# Mutational analysis of an antibody Fv designed against an Enterobacter antitoxin

The site on this antitoxin from the Enterobacter cloacae complex mixes aromatic and aliphatic side chains with carboxylates and glycine-containing loops. A binder must cover the nonpolar surface while leaving the neighbouring polar groups either paired or solvated.

Target sequence: MKSYITVHSCIIGSGNDFEIDYSSDCMHFEKRDKAIKHGLKNQGSDDFNVGVVDDGRLVSLDWMNEVVSSDPDELHKIELAIGLND

Starting Fv: VH: QVQLVQSGAEVKKPGASVKVSCKASGYTSELHLISWVRQAPGQGIEWMGWIFLFNGDTNYAQKVQGRVTMTTDRSTSTAYMDLRSLRSDDTAVYYCARHLPIVSRDDPLYTTLKVWGQGTTVTVSS VL: DVVMTQSPLSLPVTLGQPASISCRSSQSLLDSKGNNYLNWFQQRPGQSPRRLIYKASNLSSGVPDRFSGSGSGTDFTLKISRVEAEDVGFYYCMQNYQLPLTFGGGTKVEIK

The two are predicted to dock like this:
């Protein structure tokens, strides 16, 4: 069963030494549009991605409806950072 | 929905400069690269460079290196492309295009152009 | 620079029939994770380019599923299963494997 969360990105640092930090309130939605509305309401911007969750695993990060990442190694790091299964 | 709105057409003489603006409207984020490309009449598309909205870091194509400056104004979500020492072969439609947001510092090339501006015609003639 | 070569340069098509456009890169666009950094863009007459396909085979949001992409390494294909009148225009491949980003020379699709 797929669900949708918002995943917020924050850049830490500057220049070539920046890193991207991730956070999420881990509120699961049954529909992508609901997750998008949640992200826009809380941020007032498009600085979040939609996390697609399947069986407790992050399977993609999408910007709105467009896949930005489906790399398992990258997604696993993000799962840990946001505490998806805590 | 995000839109990119570019400044209007320009007619310039050789040796002059042109500055094209690209304003993002709608919901916007600083995690995006903005590329500038151009398309000469009846020809293909040439990439000129990109700028990262967050920190202003740039990468210019070698062909225009030294004549181009790309900048941003974060407070207005506007990117600028300034091309100097114009020549007749700089006549083209200039586009800004916003990449999908970056996810990893190590992989910015894997994002690709999603949202395009309407284009700005620059005509360089004597 | 990675040279991108498209063929054909001009592709007259009959409505409702399939169409196919080829793109070849001067070096492999395949990374160690199996991703091909090849994109397809459509430019309708008088309009800005629009991305159709990314990572060789992934359909962009809002693009009809009659468009598909295939290929790997250096050889890539864009297919239109049933050409419609709105498909007239230019098609460009682009690589984002390395800088500078480079485009193919374009393929003009027109109804014959």
């Amino acid at each position: 069963m797929k669900s949708y969360i918002t995943v917020h990105s924050c850049i830490i640092g500057s220049g070539n030494d920046f890193e991207i930090d991730y956070s999420s309130d881990c509120m699961h939605f049954e529909k992508r549009d609901k997750a998008i509305k949640h992200g826009l309401k809380n941020q007032g911007s498009d600085d979040f991605n939609v996390g697609v969750v399947d069986d407790g695993r992050l399977v993609s990060l999408d910007w709105m409806n467009e896949v930005v990442s489906s790399d398992p190694d990258e997604l696993h790091k993000i799962e840990l950072a946001i505490g998806l299964n805590d | 929905q995000v839109q990119l709105v570019q400044s209007g057409a320009e007619v310039k003489k050789p040796g002059a400069s042109v500055k094209v603006s690209c304003k993002a409207s709608g919901y916007t984020s600083e995690l995006h690269l903005i590329s500038w490309v151009r398309q000469a009449p009846g020809q293909g598309i040439e990439w000129m460079g990109w700028i990262f909205l967050f920190n202003g870091d740039t990468n210019y194509a070698q062909k225009v290196q030294g004549r181009v400056t790309m900048t941003t104004d974060r407070s207005t979500s506007t990117a600028y492309m300034d091309l100097r020492s114009l020549r007749s072969d700089d006549t083209a439609v200039y586009y800004c295009a916003r990449h999908l947001p970056i996810v990893s510092r190590d992989d910015p090339l894997y994002t690709t152009l999603k949202v395009w501006g309407q284009g700005t015609t620059v005509t360089v003639s004597s | 620079d990675v040279v991108m070569t498209q063929s054909p340069l001009s592709l007259p098509v009959t409505l409702g029939q399939p169409a196919s456009i080829s793109c070849r890169s001067s070096q492999s666009l395949l990374d160690s994770k199996g991703n091909n950094y090849l994109n397809w863009f459509q430019q309708r007459p008088g309009q800005s380019p629009r991305r159709l396909i990314y990572k060789a085979s992934n359909l962009s949001s809002g693009v009809p599923d009659r468009f598909s992409g295939s290929g790997s390494g250096t050889d890539f294909t864009l297919k239109i299963s049933r050409v419609e009148a709105e498909d007239v225009g230019f098609y460009y491949c682009m690589q984002n494997y390395q800088l500078p980003l480079t485009f193919g020379g374009g393929t003009k699709v027109e109804i014959k």

All structures are predicted, and each effect comes from comparing modelled interfaces rather than from measurement. Numbering is sequential along each chain. Binder residues are marked VH or VL, and unmarked residues belong to the target. Each mutant is built on and compared with the reference, the best design so far.

## 1. VH F54L/L100Y

Next to the starting Fv, the VH F54L/L100Y mutant is predicted to bind worse. In CDR-H2, leucine retains the phenylalanine's contact with I11. In CDR-H3, tyrosine keeps W63 and E66, reaches V68 and hydrogen bonds to E66. Nearby contacts shift: VH S104 engages E74, while VH H32 leaves W63 and VH P101 leaves V68. The loss cannot be assigned to either mutation alone.

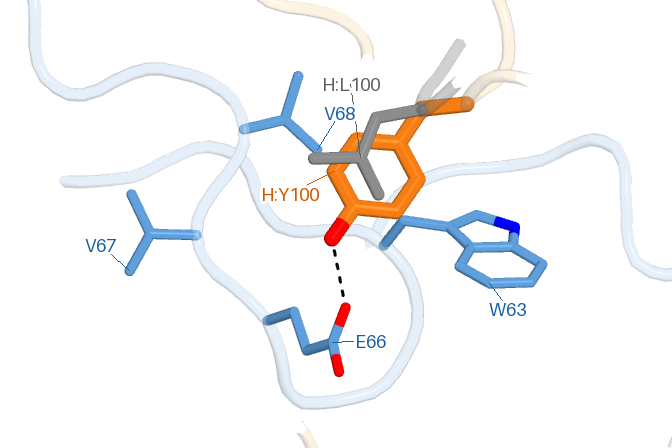
VH L100Y beside W63, E66, V67 and V68, with the old side chain gray, the new one orange and target residues blue. In every panel, a dashed line is a polar contact in that particular model; some don't hold up in repeat predictions, and the text doesn't count them.

## 2. VH L113M

With VH L113M, the Fv is expected to bind more avidly. Neither side chain at this CDR-H3 position contacts the target consistently, so the contacts do not explain the gain; an indirect effect on the loop is possible. This mutant becomes the reference.

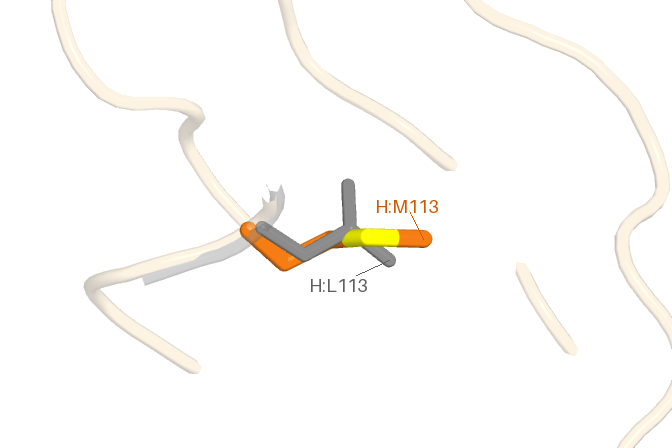
VH L113M, with no target residue near enough to be drawn.

## 3. VH R98S

By prediction, VH R98S is a large loss for binding. Arginine at the base of CDR-H3 forms a salt bridge with D46, whereas the short, neutral serine has no lasting partner. VH Y27 gains W63 and M64, but contacts with S14, N65 and V68 lapse elsewhere. These scattered changes suggest that arginine may support the loops as well as supplying charge.

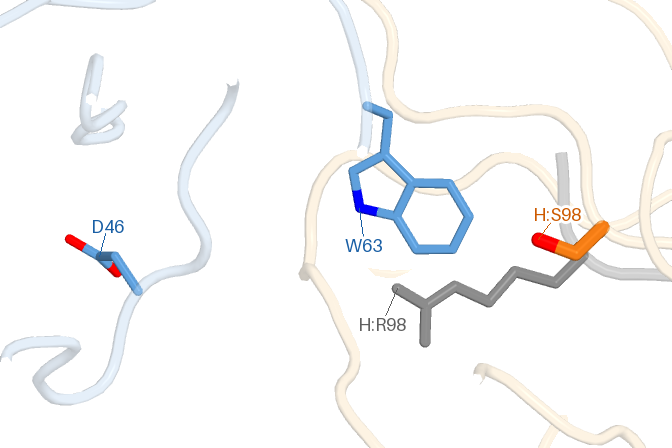
VH R98S with target D46 and W63.

## 4. VH R105I

Relative to the reference, VH R105I is computed to bind worse. This CDR-H3 arginine lies against F18 and hydrogen bonds to the N16 backbone. Isoleucine keeps F18 and exchanges the hydrogen bond for contact with I20. Extra nonpolar contact is apparently not sufficient to improve this position.

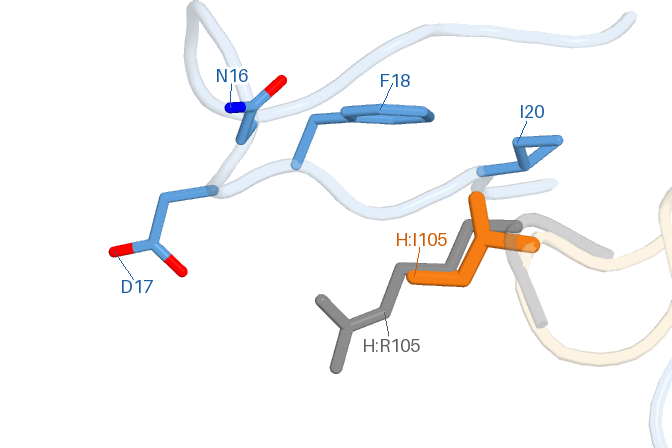
VH R105I with target N16, D17, F18 and I20.

## 5. VH I102Y

Next to the reference, the VH I102Y mutant is predicted to bind far worse. Both residues at this CDR-H3 position rest on F18 and I20, so the contacts leave the loss unexplained. A long, flat phenol may fit this nonpolar patch less well than compact isoleucine.

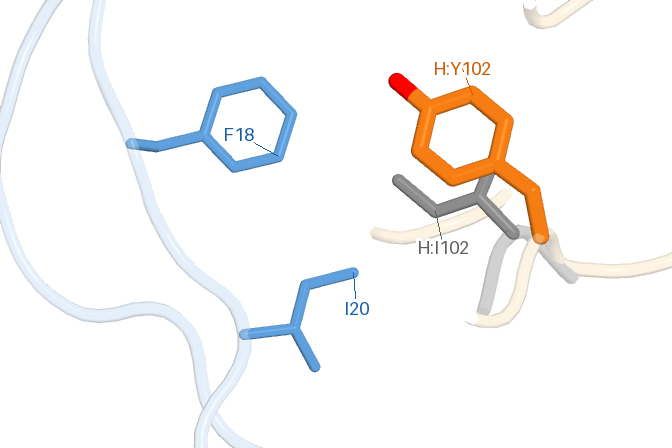
VH I102Y with target F18 and I20.

## 6. VH S104T

With VH S104T, the Fv is expected to bind less avidly. The CDR-H3 serine only grazes I20, Y22 and E74, while threonine settles against E74. The added methyl group may hinder solvation of the carboxylate, or its branching may strain the loop.

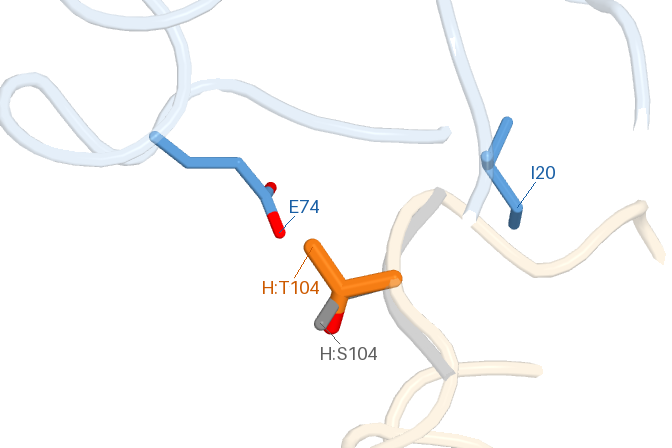
VH S104T with target I20 and E74.

## 7. VH L100F

As modelled, VH L100F is a loss for binding. In the current reference, this CDR-H3 leucine touches W63, E66 and V68; phenylalanine keeps only W63 and E66. VH L109 picks up V68, but VH F54 leaves S14 and F18, and VH N55 loses its hydrogen bond to the G15 backbone. The ring may alter how the Fv sits on the target.

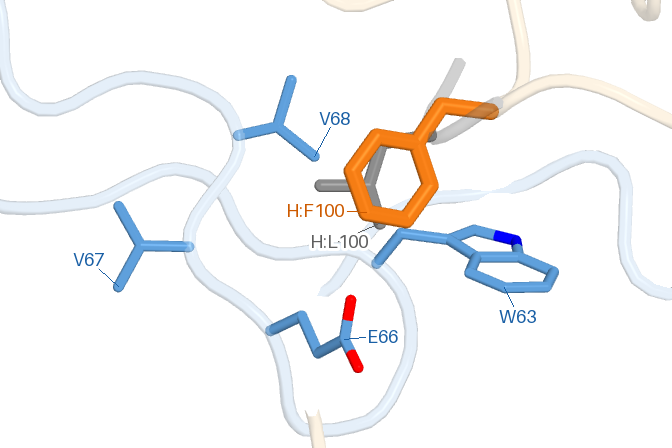
VH L100F with target W63, E66, V67 and V68.

## 8. VH E30H/P108L

Relative to the reference, VH E30H/P108L is predicted to bind better. In CDR-H1, glutamate merely brushes I11, whereas histidine hydrogen bonds to the S45 backbone and, through its own backbone, to D47. VH T28 and VH L31 add backbone hydrogen bonds to Q43 and D47, respectively, and VH Y27 gains W63. Neither residue at VH 108, in CDR-H3, makes a persistent target contact.

The gain comes despite the loss of salt bridges from VH R98 to D46 and from VL K33 to D71. Removing a negative charge near an acidic loop plausibly lets CDR-H1 settle closer, although neither mutation is tested alone. Both are carried forward in the new reference.

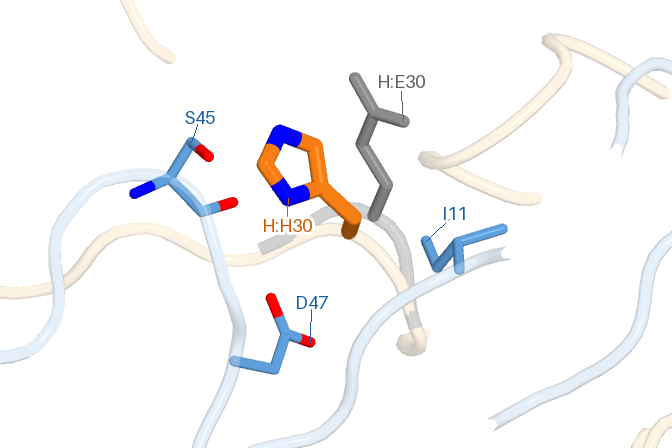
VH E30H with target I11, S45 and D47.

## 9. VH L100I

Next to the reference, the VH L100I mutant is computed to bind far worse. Isoleucine retains V68 but loses W63 and E66, and the hydrogen bond from VH H30 to S45 also disappears. Because the two residues are isomers, shape is the likely cause: branching next to the backbone seems to keep the side chain from spanning the patch.

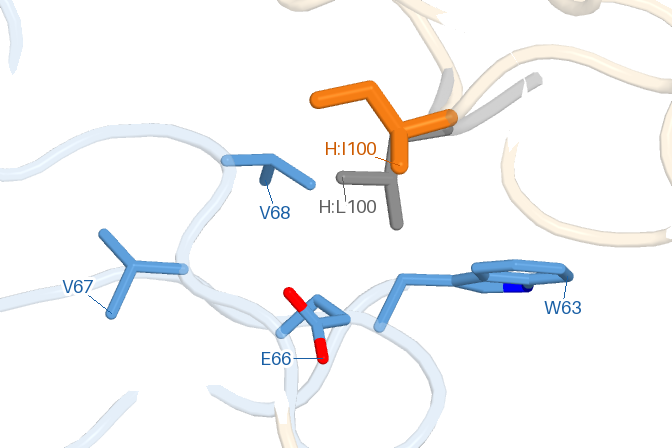
VH L100I with target W63, E66, V67 and V68.

## 10. VL S60L

With VL S60L, the Fv is expected to bind less avidly. The CDR-L2 serine hardly reaches E66, while leucine presses against it. VH K114 gains contact with M64, but VL S61 loses N65 and VH L100 loses W63. Nonpolar bulk beside the charged E66 may displace better-matched neighbours.

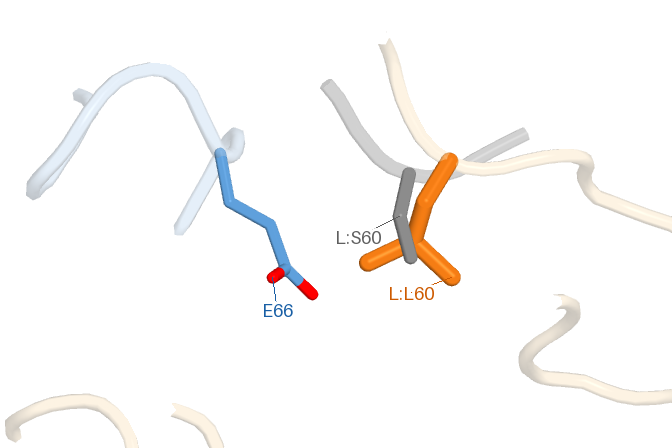
VL S60L with target E66.

## 11. VH F54R

By prediction, VH F54R is a large loss for binding. The CDR-H2 phenylalanine covers I11, S14 and F18. Arginine keeps I11 and F18 and hydrogen bonds to the G15 backbone, but VH H30 and VH L31 lose their backbone bonds to D47. The new bond probably cannot repay that disruption and the cost of placing a charge on nonpolar surface.

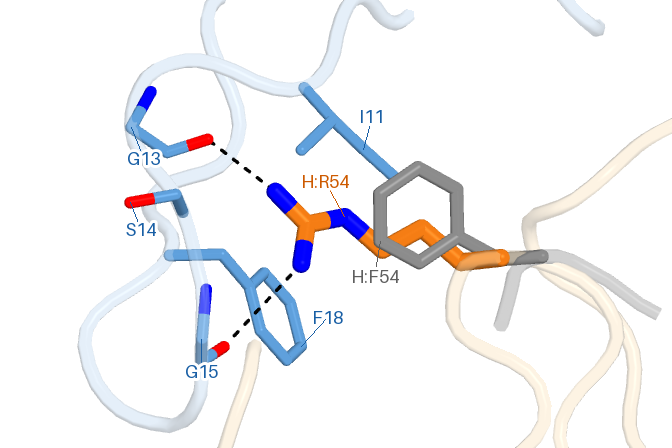
VH F54R with target I11, G13, S14, G15 and F18.

## 12. VH R105Q

Relative to the reference, VH R105Q is predicted to bind worse. Glutamine preserves the N16 backbone hydrogen bond and the F18 contact, but not the salt bridge that arginine now makes with D17. Losing that pair while keeping a flexible side chain may explain the result, even though VL K33 regains D71.

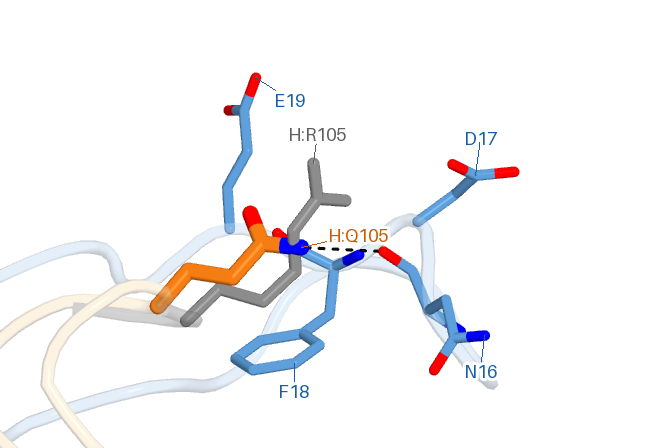
VH R105Q with target N16, D17, F18 and E19.

## 13. VH L100K

Next to the reference, the VH L100K mutant is computed to bind far worse. The mutant cannot be placed reliably on the target, so its contacts are unknown. Although E66 is nearby, a charged amine is presumably a poor substitute for leucine against W63 and V68.

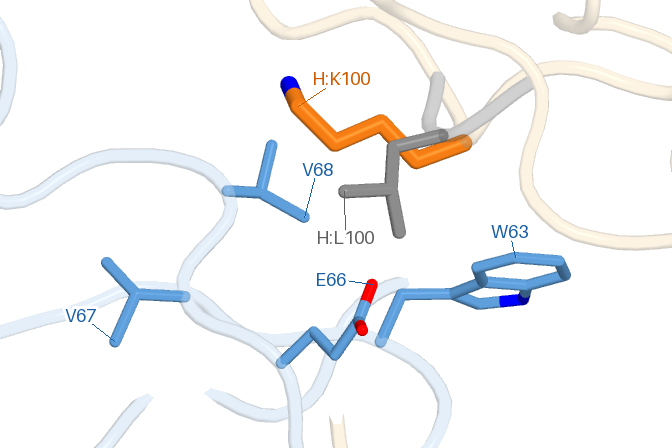
VH L100K with target W63, E66, V67 and V68.

## 14. VH H30F

With VH H30F, the Fv is expected to bind less avidly. Phenylalanine loses the hydrogen bonds to S45 and D47 and finds no stable contact in their place. VH N55 also loses its bond to N16, and added salt bridges to E19 and D71 do not compensate. Histidine therefore seems to contribute through its polar ring atoms more than through aromatic bulk.

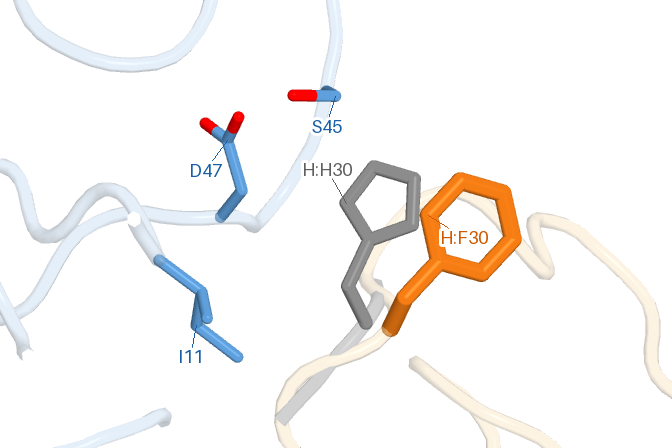
VH H30F with target I11, S45 and D47.

## 15. VH R105P

As modelled, VH R105P is a gain for binding. Proline gives up the N16 hydrogen bond and the D17 salt bridge and lies against F18 and I20. Isoleucine reaches the same residues in an earlier background yet fares worse than arginine, so contacts alone do not explain the gain. Proline may hold CDR-H3 in a favorable conformation. This mutant becomes the reference.

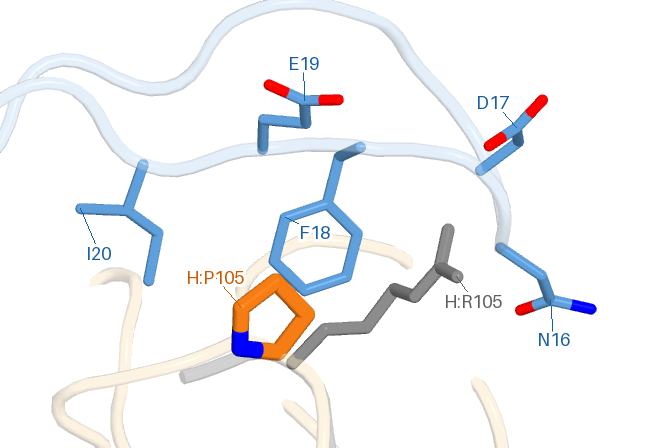
VH R105P with target N16, D17, F18, E19 and I20.

## 16. VH Y27L

Relative to the reference, VH Y27L is predicted to bind worse. The CDR-H1 tyrosine contacts Q43, F48, W63 and M64 and hydrogen bonds to W63. Leucine keeps Q43 and M64 and adds L40, but loses both aromatic partners. Hydrogen bonds from VH T28 to G44 and VH H30 to S45 also lapse, suggesting that tyrosine helps anchor the loop.

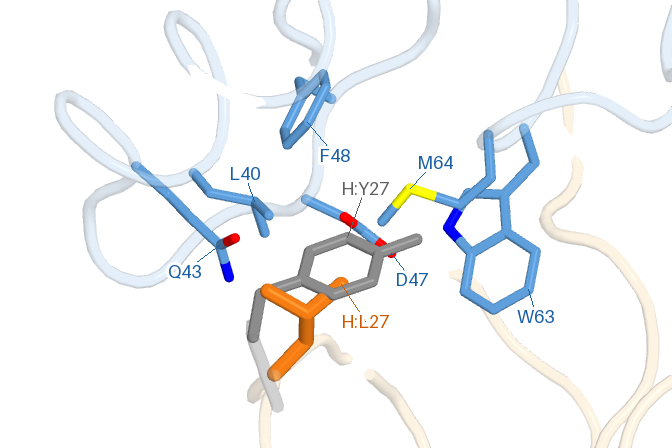
VH Y27L with target L40, Q43, D47, F48, W63 and M64.

## Final design and site preferences

The best design carries VH E30H/R105P/P108L/L113M and is predicted to bind far better than the starting Fv, with a confidently modelled interface.

Final Fv: VH: QVQLVQSGAEVKKPGASVKVSCKASGYTSHLHLISWVRQAPGQGIEWMGWIFLFNGDTNYAQKVQGRVTMTTDRSTSTAYMDLRSLRSDDTAVYYCARHLPIVSPDDLLYTTMKVWGQGTTVTVSS VL: DVVMTQSPLSLPVTLGQPASISCRSSQSLLDSKGNNYLNWFQQRPGQSPRRLIYKASNLSSGVPDRFSGSGSGTDFTLKISRVEAEDVGFYYCMQNYQLPLTFGGGTKVEIK

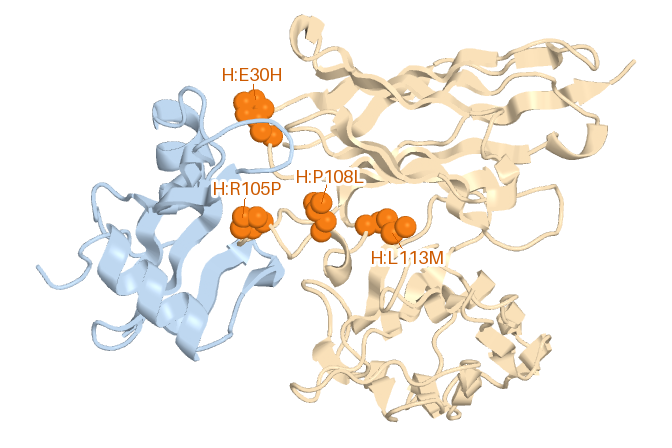
The final complex, with the target pale blue, the binder pale orange and side chains that differ from the start as orange spheres.

The predictions favor closely fitted side chains on two nonpolar patches. Around W63 and V68, they favor leucine at VH 100 and tyrosine at VH 27, supported by VH P101 and VH V103. Around I11, F18 and I20, they favor phenylalanine at VH 54, isoleucine at VH 102 and proline at VH 105.

At the polar margins, they favor histidine at VH 30, where CDR-H1 hydrogen bonds along the loop from Q43 to D47, and small serines at VH 104 and VL 60 beside target carboxylates. VH K114 and VL R51 pair with E66, although neither is varied. Arginine is preferred to serine at VH 98, but its salt bridge is absent from the final model.

The changes to avoid, by these predictions, are charge at VH 54 or VH 100, aromatic bulk at VH 100 or VH 102, branching next to the backbone at VH 100, and nonpolar replacements for the hydrogen-bonding rings of CDR-H1. An added local contact often fails to improve predicted binding, so each mutation is best judged across the whole interface.